# Nanobody variants against a Brassica reverse transcriptase zinc-binding domain-containing protein

Target sequence: MVNGTDCHGFSSAKTWDSLRPRSTIKPWASSIWFKGSVPKHAFTMWVANLNRLPTKDRLLSWGLNIQPSCCLCTTHPESRDHLFISCGYAEFIWHHILAKLHRSHLFYSWSELMSWIRRTTTASPTLKMLATQVTVYNIWKQRNNCLHNGTYLPPQTIVKLIDREVRNVITGRKGRKRFQNVMSQWLS

Starting nanobody (VHH): QVQLQESGGGLVQAGGSLRLSCTASGRTFRTIGNGWFRQAPGKEREFVATVDGNRDYRDYADSVKGRFTISRDNAKNTVYLQMNSLKPEDTAVYYCAALIDTGNDPLGSDAYWGQGTQVTVSS

Structure prediction before any mutation:
Amino acid sequence: MVNGTDCHGFSSAKTWDSLRPRSTIKPWASSIWFKGSVPKHAFTMWVANLNRLPTKDRLLSWGLNIQPSCCLCTTHPESRDHLFISCGYAEFIWHHILAKLHRSHLFYSWSELMSWIRRTTTASPTLKMLATQVTVYNIWKQRNNCLHNGTYLPPQTIVKLIDREVRNVITGRKGRKRFQNVMSQWLS
Amino acid sequence: QVQLQESGGGLVQAGGSLRLSCTASGRTFRTIGNGWFRQAPGKEREFVATVDGNRDYRDYADSVKGRFTISRDNAKNTVYLQMNSLKPEDTAVYYCAALIDTGNDPLGSDAYWGQGTQVTVSS
């Protein structure tokens, strides 16, 4: 059972929801905007979850004349799900990050990632949300560096950057109840 | 260069209302999303409300649902936060944020942020 507090903000919006995409009723808010979240990570995660980041498939649909291939792997077209989930670059990063979160299997889809964050597991919910958001943020940042600056960092380097950033966030919040024992889980 | 400027903060009694505004200036941009965050003394900055660029969805922190409404006026490049039924716990500096697509420029590692506007709710 997820916490259930976020799923049903329907009050005066019932007629409105019938006219809009179903994403306005998704129960993701508490997984994205959790207490202690870093705003830049959470905001990026929120836009990614809405599939509103300007990935190449979206840019092409707007009519931009660009090469469709993912700049990180160079072998597949870029979409949200490719960039963050199925790209070999992303898979290497997730393999190392998910091991720290007590998960051995890679995600098949963005939807599965979001379901896993919400599901009760042996990993701290705060740590799952934090580490996921840092990971998504850093993949997006590296994609932008690659695309716009020609800068490619190997995924091993990105894993190290994610680890450092997760540790820094936890250390800055060590007095908070939600962050009790989160560092010991991350280091174990 | 995009700059965000908040306004509309102030002192208000519990139960009262305020409307915050956040106006973007600079080059013409495609806004992917806008948000409001707040930071009370001695606490971390926390999420308050967000709206996507197409205004299809809005999300709110649980502590403000039913009392706060985020909206955007595209003609004025302005995002609003209508805050009703204010409580002393809503006292904070309120920051607006924007995630903006500038075409071929990278979306930055940071969102664009305003300088903040103080909201003080007295009992």
């Amino acid at each position: 059972m997820v916490n259930g507090t976020d799923c049903h903000g329907f009050s005066s919006a019932k007629t409105w929801d019938s006219l809009r995409p179903r994403s306005t009723i998704k129960p993701w808010a508490s997984s994205i905007w959790f207490k202690g979240s870093v705003p830049k990570h959470a905001f990026t995660m929120w836009v990614a979850n809405l599939n509103r980041l300007p990935t190449k498939d979206r840019l092409l649909s707007w009519g931009l004349n660009i090469q469709p291939s993912c700049c990180l792997c160079t072998t597949h077209p870029e979409s949200r799900d490719h960039l963050f989930i199925s790209c070999g670059y992303a898979e290497f990063i997730w393999h190392h990050i998910l091991a720290k979160l007590h998960r051995s299997h890679l995600f098949y889809s963005w939807s599965e990632l979001m379901s896993w964050i919400r599901r009760t597991t042996t990993a701290s919910p705060t740590l799952k949300m934090l580490a996921t958001q840092v990971t998504v943020y850093n993949i997006w940042k590296q994609r932008n560096n690659c695309l716009h600056n020609g800068t490619y960092l190997p995924p091993q380097t990105i894993v190290k950057l994610i680890d450092r950033e997760v540790r820094n966030v936890i250390t800055g919040r060590k007095g908070r109840k939600r962050f009790q024992n989160v560092m010991s889980q991350w280091l174990s | 260069q995009v700059q965000l400027q908040e306004s509309g903060g102030g002192l208000v009694q519990a139960g009262g209302s305020l409307r915050l505004s956040c106006t973007a200036s600079g080059r013409t941009f495609r806004t992917i999303g806008n948000g409001w965050f707040r930071q009370a003394p001695g606490k971390e900055r926390e999420f308050v409300a967000t709206v996507d660029g197409n205004r299809d969805y809005r999300d709110y922190a649980d502590s403000v649902k039913g009392r706060f409404t985020i909206s955007r006026d595209n003609a004025k490049n302005t995002v609003y936060l209508q805050m009703n039924s204010l409580k002393p716990e809503d006292t904070a500096v309120y920051y607006c944020a924007a995630l903006i697509d500038t075409g071929n420029d990278p979306l930055g590692s940071d969102a664009y942020w305003g300088q903040g506007t103080q909201v003080t709710v007295s009992s």

The target, possibly one domain of the Brassica protein, presents a largely hydrophobic site. Its helical residues P39, F43, W46, V47 and L50 are joined by W33 and P54 from loops, and its K40, R52 and R176 add positive charge. The nanobody meets this surface with all three CDR loops and part of its framework. Numbering is sequential along each chain and follows no antibody scheme.

All structures and changes in binding described here are computed, not measured. Each variant is made from, and compared with, the best design so far, called the template.

## 1. I32V and D52G

Binder I32 in CDR1 rests against target V47 and P54, and D52 in CDR2 lies against target W46. With both shortened, the variant ranks worse. It yields no reliable pose, so its contacts are unknown, and neither mutation can be singled out.

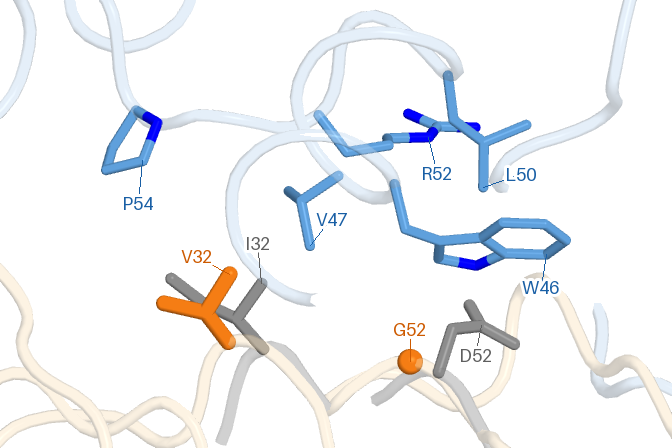
I32V and D52G near target W46, V47, L50, R52 and P54, with old side chains gray, new ones orange and target residues blue. Here and below, any dashes link polar atoms that lie close in one sampled model; only those that persist from model to model count as bonds in the text.

## 2. G33S

G33 in the binder's CDR1 only grazes target F43. Predicted affinity decreases with serine here. The new side chain brushes target V47 and the pose shifts, costing binder I32, F37 and E44 their packing against target V47, P39 and R176, respectively. The position may have little room for a side chain.

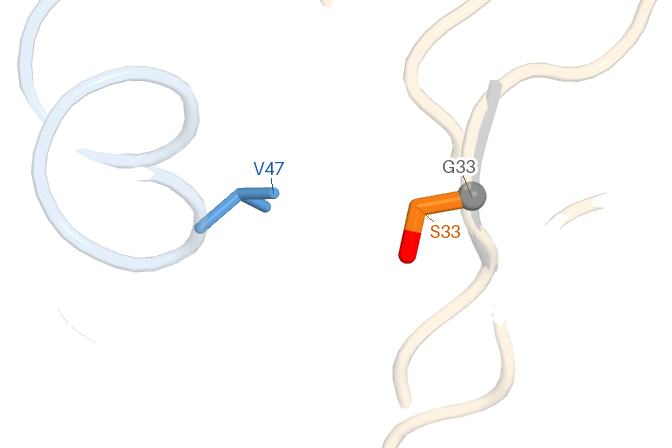
G33S beside target V47, with the old binder laid onto the new pose.

## 3. A111E

Binder A111, in CDR3, makes only slight contact with target K40. The glutamate variant is predicted to bind better and becomes the template. E111 packs against target K40 and hydrogen-bonds to target T44. This side chain probably fits a patch that alanine is too short to fill; no salt bridge to the lysine is seen.

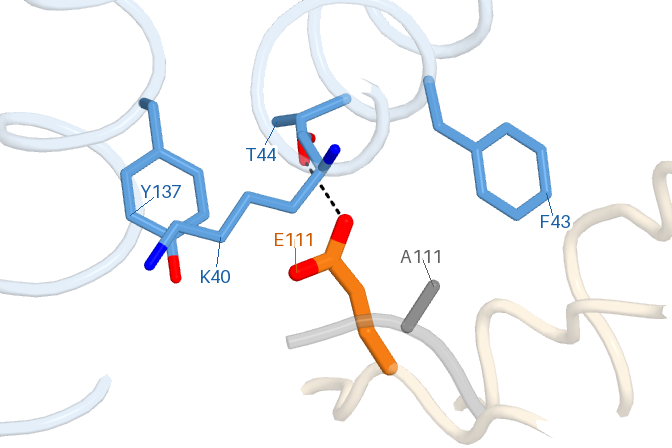
A111E with target K40, F43, T44 and Y137.

## 4. D52G

In the new template, binder D52 forms a salt bridge with target R52. Changed to glycine on its own, it comes out behind in the prediction. G52 has no lasting target contact, and binder D59 loses its packing against target W46. The missing charge pair is a likely cause, perhaps along with a more flexible loop.

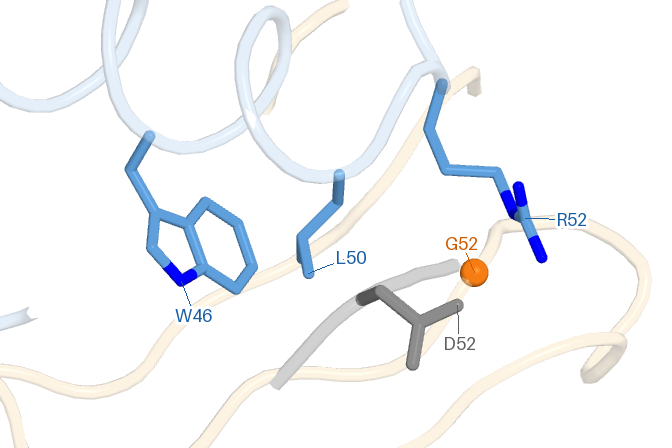
D52G with target W46, L50 and R52.

## 5. L107Q

L107 in the binder's CDR3 lightly touches target H148. Glutamine ranks better, and L107Q is carried forward. Q107 itself only skims target N149, but the pose shifts and hydrogen bonds appear elsewhere: binder D59 to target W33, the binder G103 backbone to target H148, and binder D110 to target W140. The benefit seems indirect, with a polar residue letting the loop settle differently.

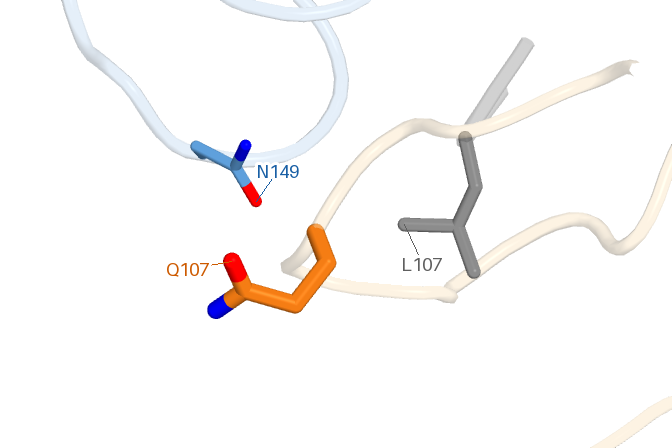
L107Q beside target N149, with the old binder laid onto the new pose.

## 6. T50E and Y57L

Both mutations are in CDR2, where T50 sits against target W33, F43 and W46, and Y57 against target L50 and R52. Predicted affinity decreases sharply, and no dependable pose emerges. Burying a charge among aromatic rings could be costly, as could giving up tyrosine's broad face, but this variant does not separate the two.

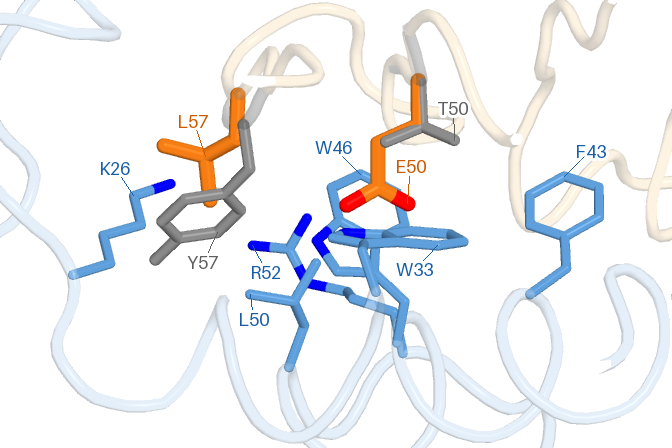
T50E and Y57L with target W33, F43, W46, L50 and R52, the variant laid onto the template's pose.

## 7. E111L

Binder E111 now lies against target K40 and Y137 and hydrogen-bonds to the latter. With leucine, the ranking is about the same, and the template keeps glutamate. L111 contacts target P39, K40 and F43 in a shifted pose, while binder D110 loses its hydrogen bond to target W140. New hydrophobic packing may offset the lost contacts, so a charge at 111 appears dispensable.

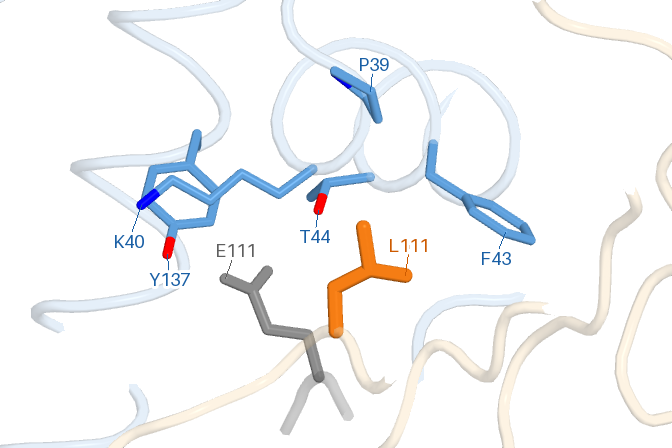
E111L with target P39, K40, F43, T44 and Y137.

## 8. I32V and S109P

Binder I32 touches target V47 and P54, whereas S109 in CDR3 has no steady partner on the target. The double mutant is predicted to bind worse. V32 keeps target V47 but loses P54, and P109 makes no lasting contact. As the pose shifts, binder T50 comes off target F43. Either the shorter side chain or proline's constraint on the backbone could be responsible.

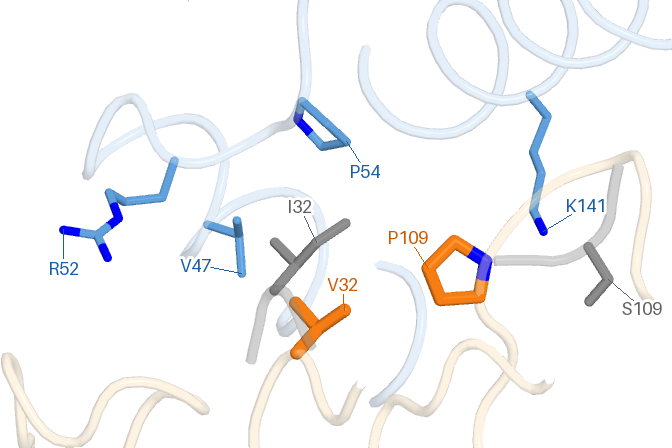
I32V and S109P with target V47, R52, P54 and K141.

## 9. A98D

A98, near the start of the binder's CDR3, just reaches target F43. Aspartate comes out far behind in the prediction. D98 finds no stable contact, and the binder moves, separating its R30, I32 and R45 from target W62, P54 and P39, respectively. A larger, charged side chain probably fits poorly at the base of the loop, beside a hydrophobic patch.

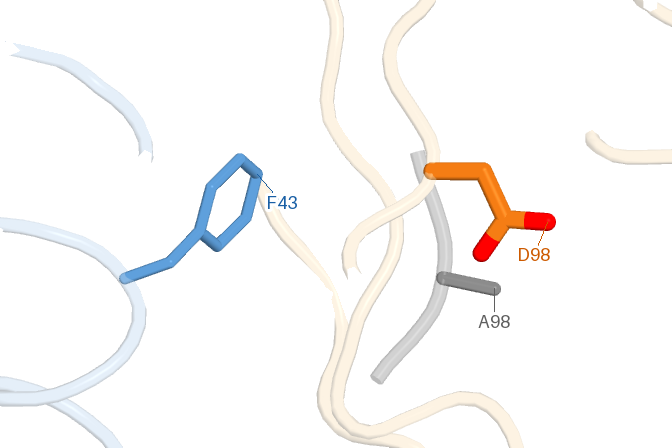
A98D beside target F43.

## 10. E111Y

Tyrosine replaces binder E111, the partner of target K40 and Y137. This variant ranks far worse. Y111 lies against target K40 and F43, the bond to target Y137 is gone, and the shifted pose breaks the hydrogen bond from binder D59 to target W33. Since leucine is tolerated, tyrosine's bulk or hydroxyl is a likelier cause than the loss of charge.

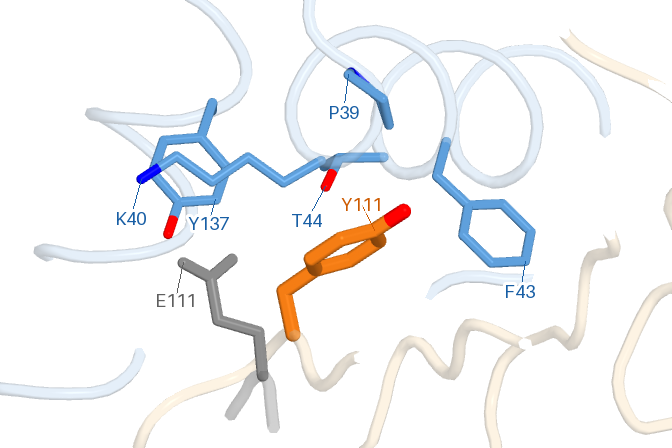
E111Y with target P39, K40, F43, T44 and Y137.

## 11. A98I

Binder A98, in faint contact with target F43, is changed to isoleucine. Predicted affinity decreases. I98 does not steadily engage the target, and binder T50 and A97 both lose their packing against target F43. With a hydrophobic and a charged replacement both falling behind, the position seems to need a small residue.

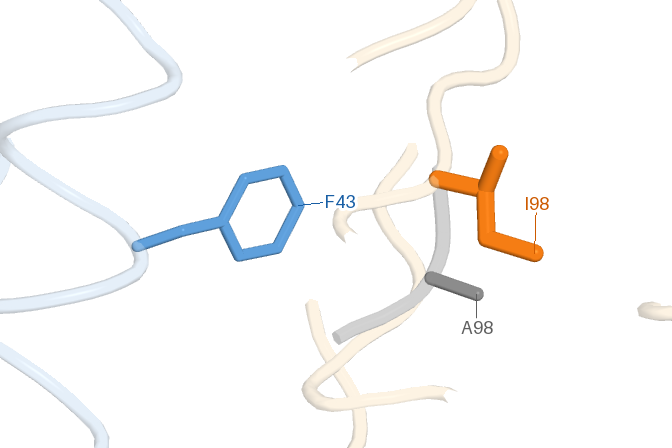
A98I beside target F43.

## 12. D59H

D59 in the binder's CDR2 hydrogen-bonds to target W33 and rests on target W46. The histidine variant is predicted to bind worse. H59 touches target A29, W33 and W46 but lacks the hydrogen bond, and the pose shifts, taking binder L99 off target V47. Broader packing apparently does not make up for the lost bond and displaced neighbors.

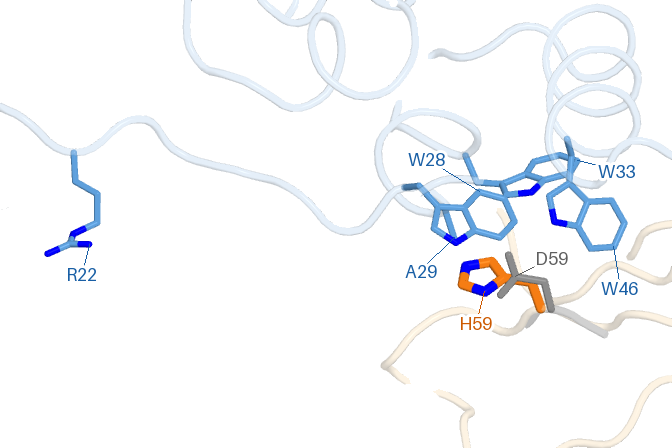
D59H with target R22, W28, A29, W33 and W46.

## 13. I32L and E111F

In the template, binder I32 contacts target V47 and P54, and binder E111 contacts target K40 and Y137. Together the mutations leave predicted affinity about level, and neither is kept. L32 retains only target P54, while F111 meets target P39, K40 and F43 in a shifted pose. The contrast with E111Y suggests that tyrosine's hydroxyl is the liability, although I32L clouds the comparison.

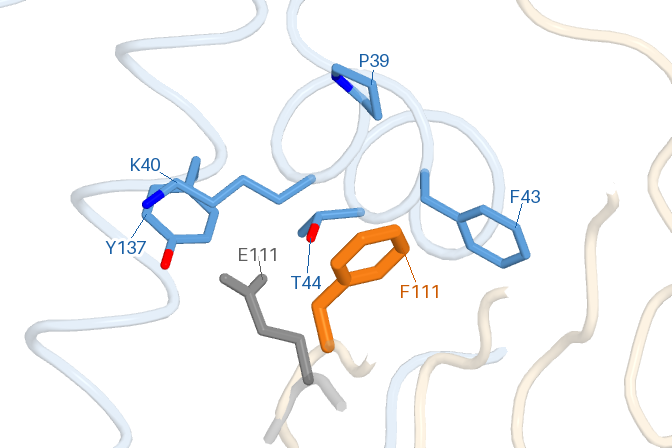
E111F with target P39, K40, F43, T44 and Y137.

## 14. D52E

Binder D52 pairs with target R52 and leans on target W46. Lengthened to glutamate, it ranks worse. E52 keeps the salt bridge and adds packing against target L50 and R52, yet binder T50 and A97 lose target F43, and binder R45 loses target P39. The extra length may disturb the fit elsewhere, so charge alone seems insufficient.

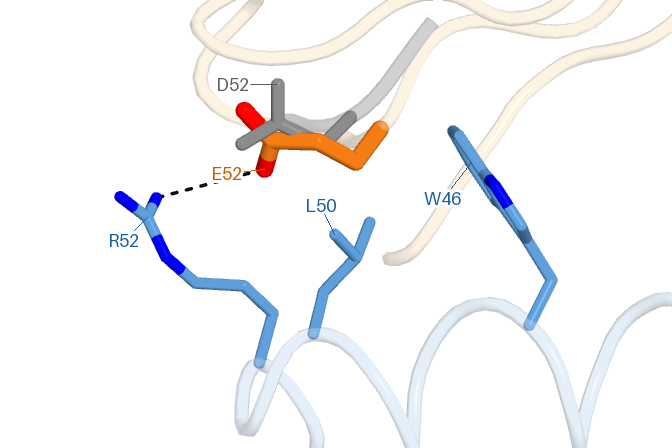
D52E with target W46, L50 and R52.

## 15. D101T and N104S

In the binder's CDR3, D101 sits against target P54, and N104 has no persistent target contact. The pair comes out ahead in the prediction and joins the template. T101 only brushes target P54, and S104 remains unengaged. In a shifted pose, however, binder F29 reaches target W62 and L64, and binder D105 replaces G103 in hydrogen-bonding to target H148. These gains may outweigh losses such as binder I32's contact with target V47; neither mutation can be credited alone.

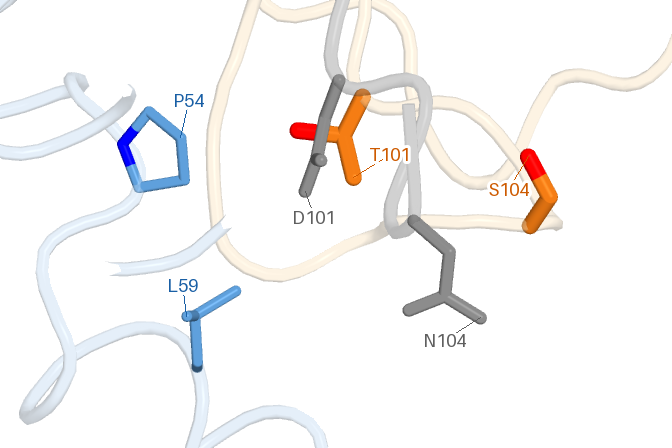
D101T and N104S with target P54 and L59.

## 16. D56E

D56 in the binder's CDR2 forms a salt bridge with target R52. Predicted binding is essentially unchanged with glutamate, so the template stays. E56 makes the same salt bridge, suggesting that length matters less here than at binder position 52.

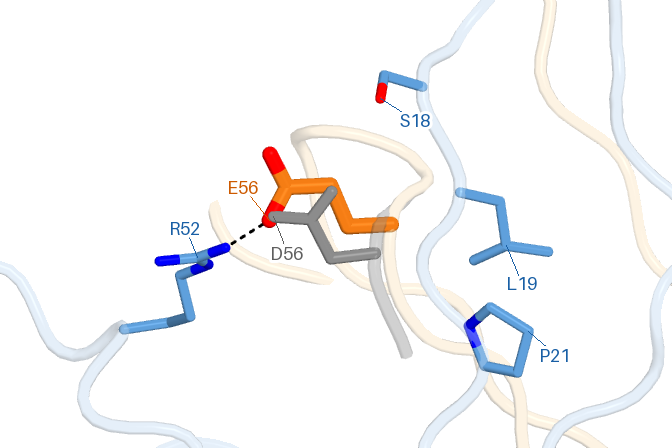
D56E with target S18, L19, P21 and R52.

## The best design and what the predictions favor

Variant 15, carrying D101T, N104S, L107Q and A111E, ranks highest and is predicted to bind far better than the starting nanobody.

Its sequence: QVQLQESGGGLVQAGGSLRLSCTASGRTFRTIGNGWFRQAPGKEREFVATVDGNRDYRDYADSVKGRFTISRDNAKNTVYLQMNSLKPEDTAVYYCAALITTGSDPQGSDEYWGQGTQVTVSS

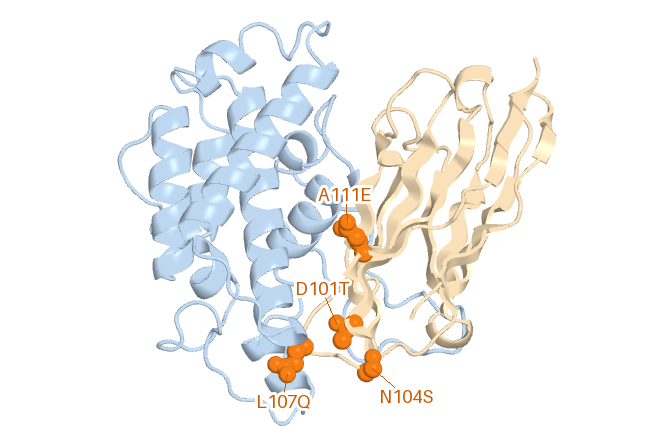
The whole final complex, with the target pale blue, the binder pale orange and side chains that differ from the start as orange spheres.

The predictions favor a binder that covers target W33, P39, F43, W46 and V47 with mostly uncharged side chains, here F37, F47, T50, A97, L99 and W113. Binder F29, R30 and I32 extend the packing to target W62, L64 and P54. Acidic residues surround this core: binder D52 and D56 pair with target R52, binder E44 with target R173 and R176, and binder D110 with target K141. Aspartate is preferred at binder positions 52 and 59, while either acid serves at 56.

In CDR3, the predictions favor glutamine over leucine at 107, and T101 together with S104, apparently for their effect on the pose. Position 111 does comparably well with glutamate or leucine against target K40. The changes to avoid in the binder are larger side chains at G33 or A98, especially aspartate at 98, along with tyrosine at 111, glycine or glutamate at 52, histidine at 59, and the combinations T50E with Y57L and I32V with S109P.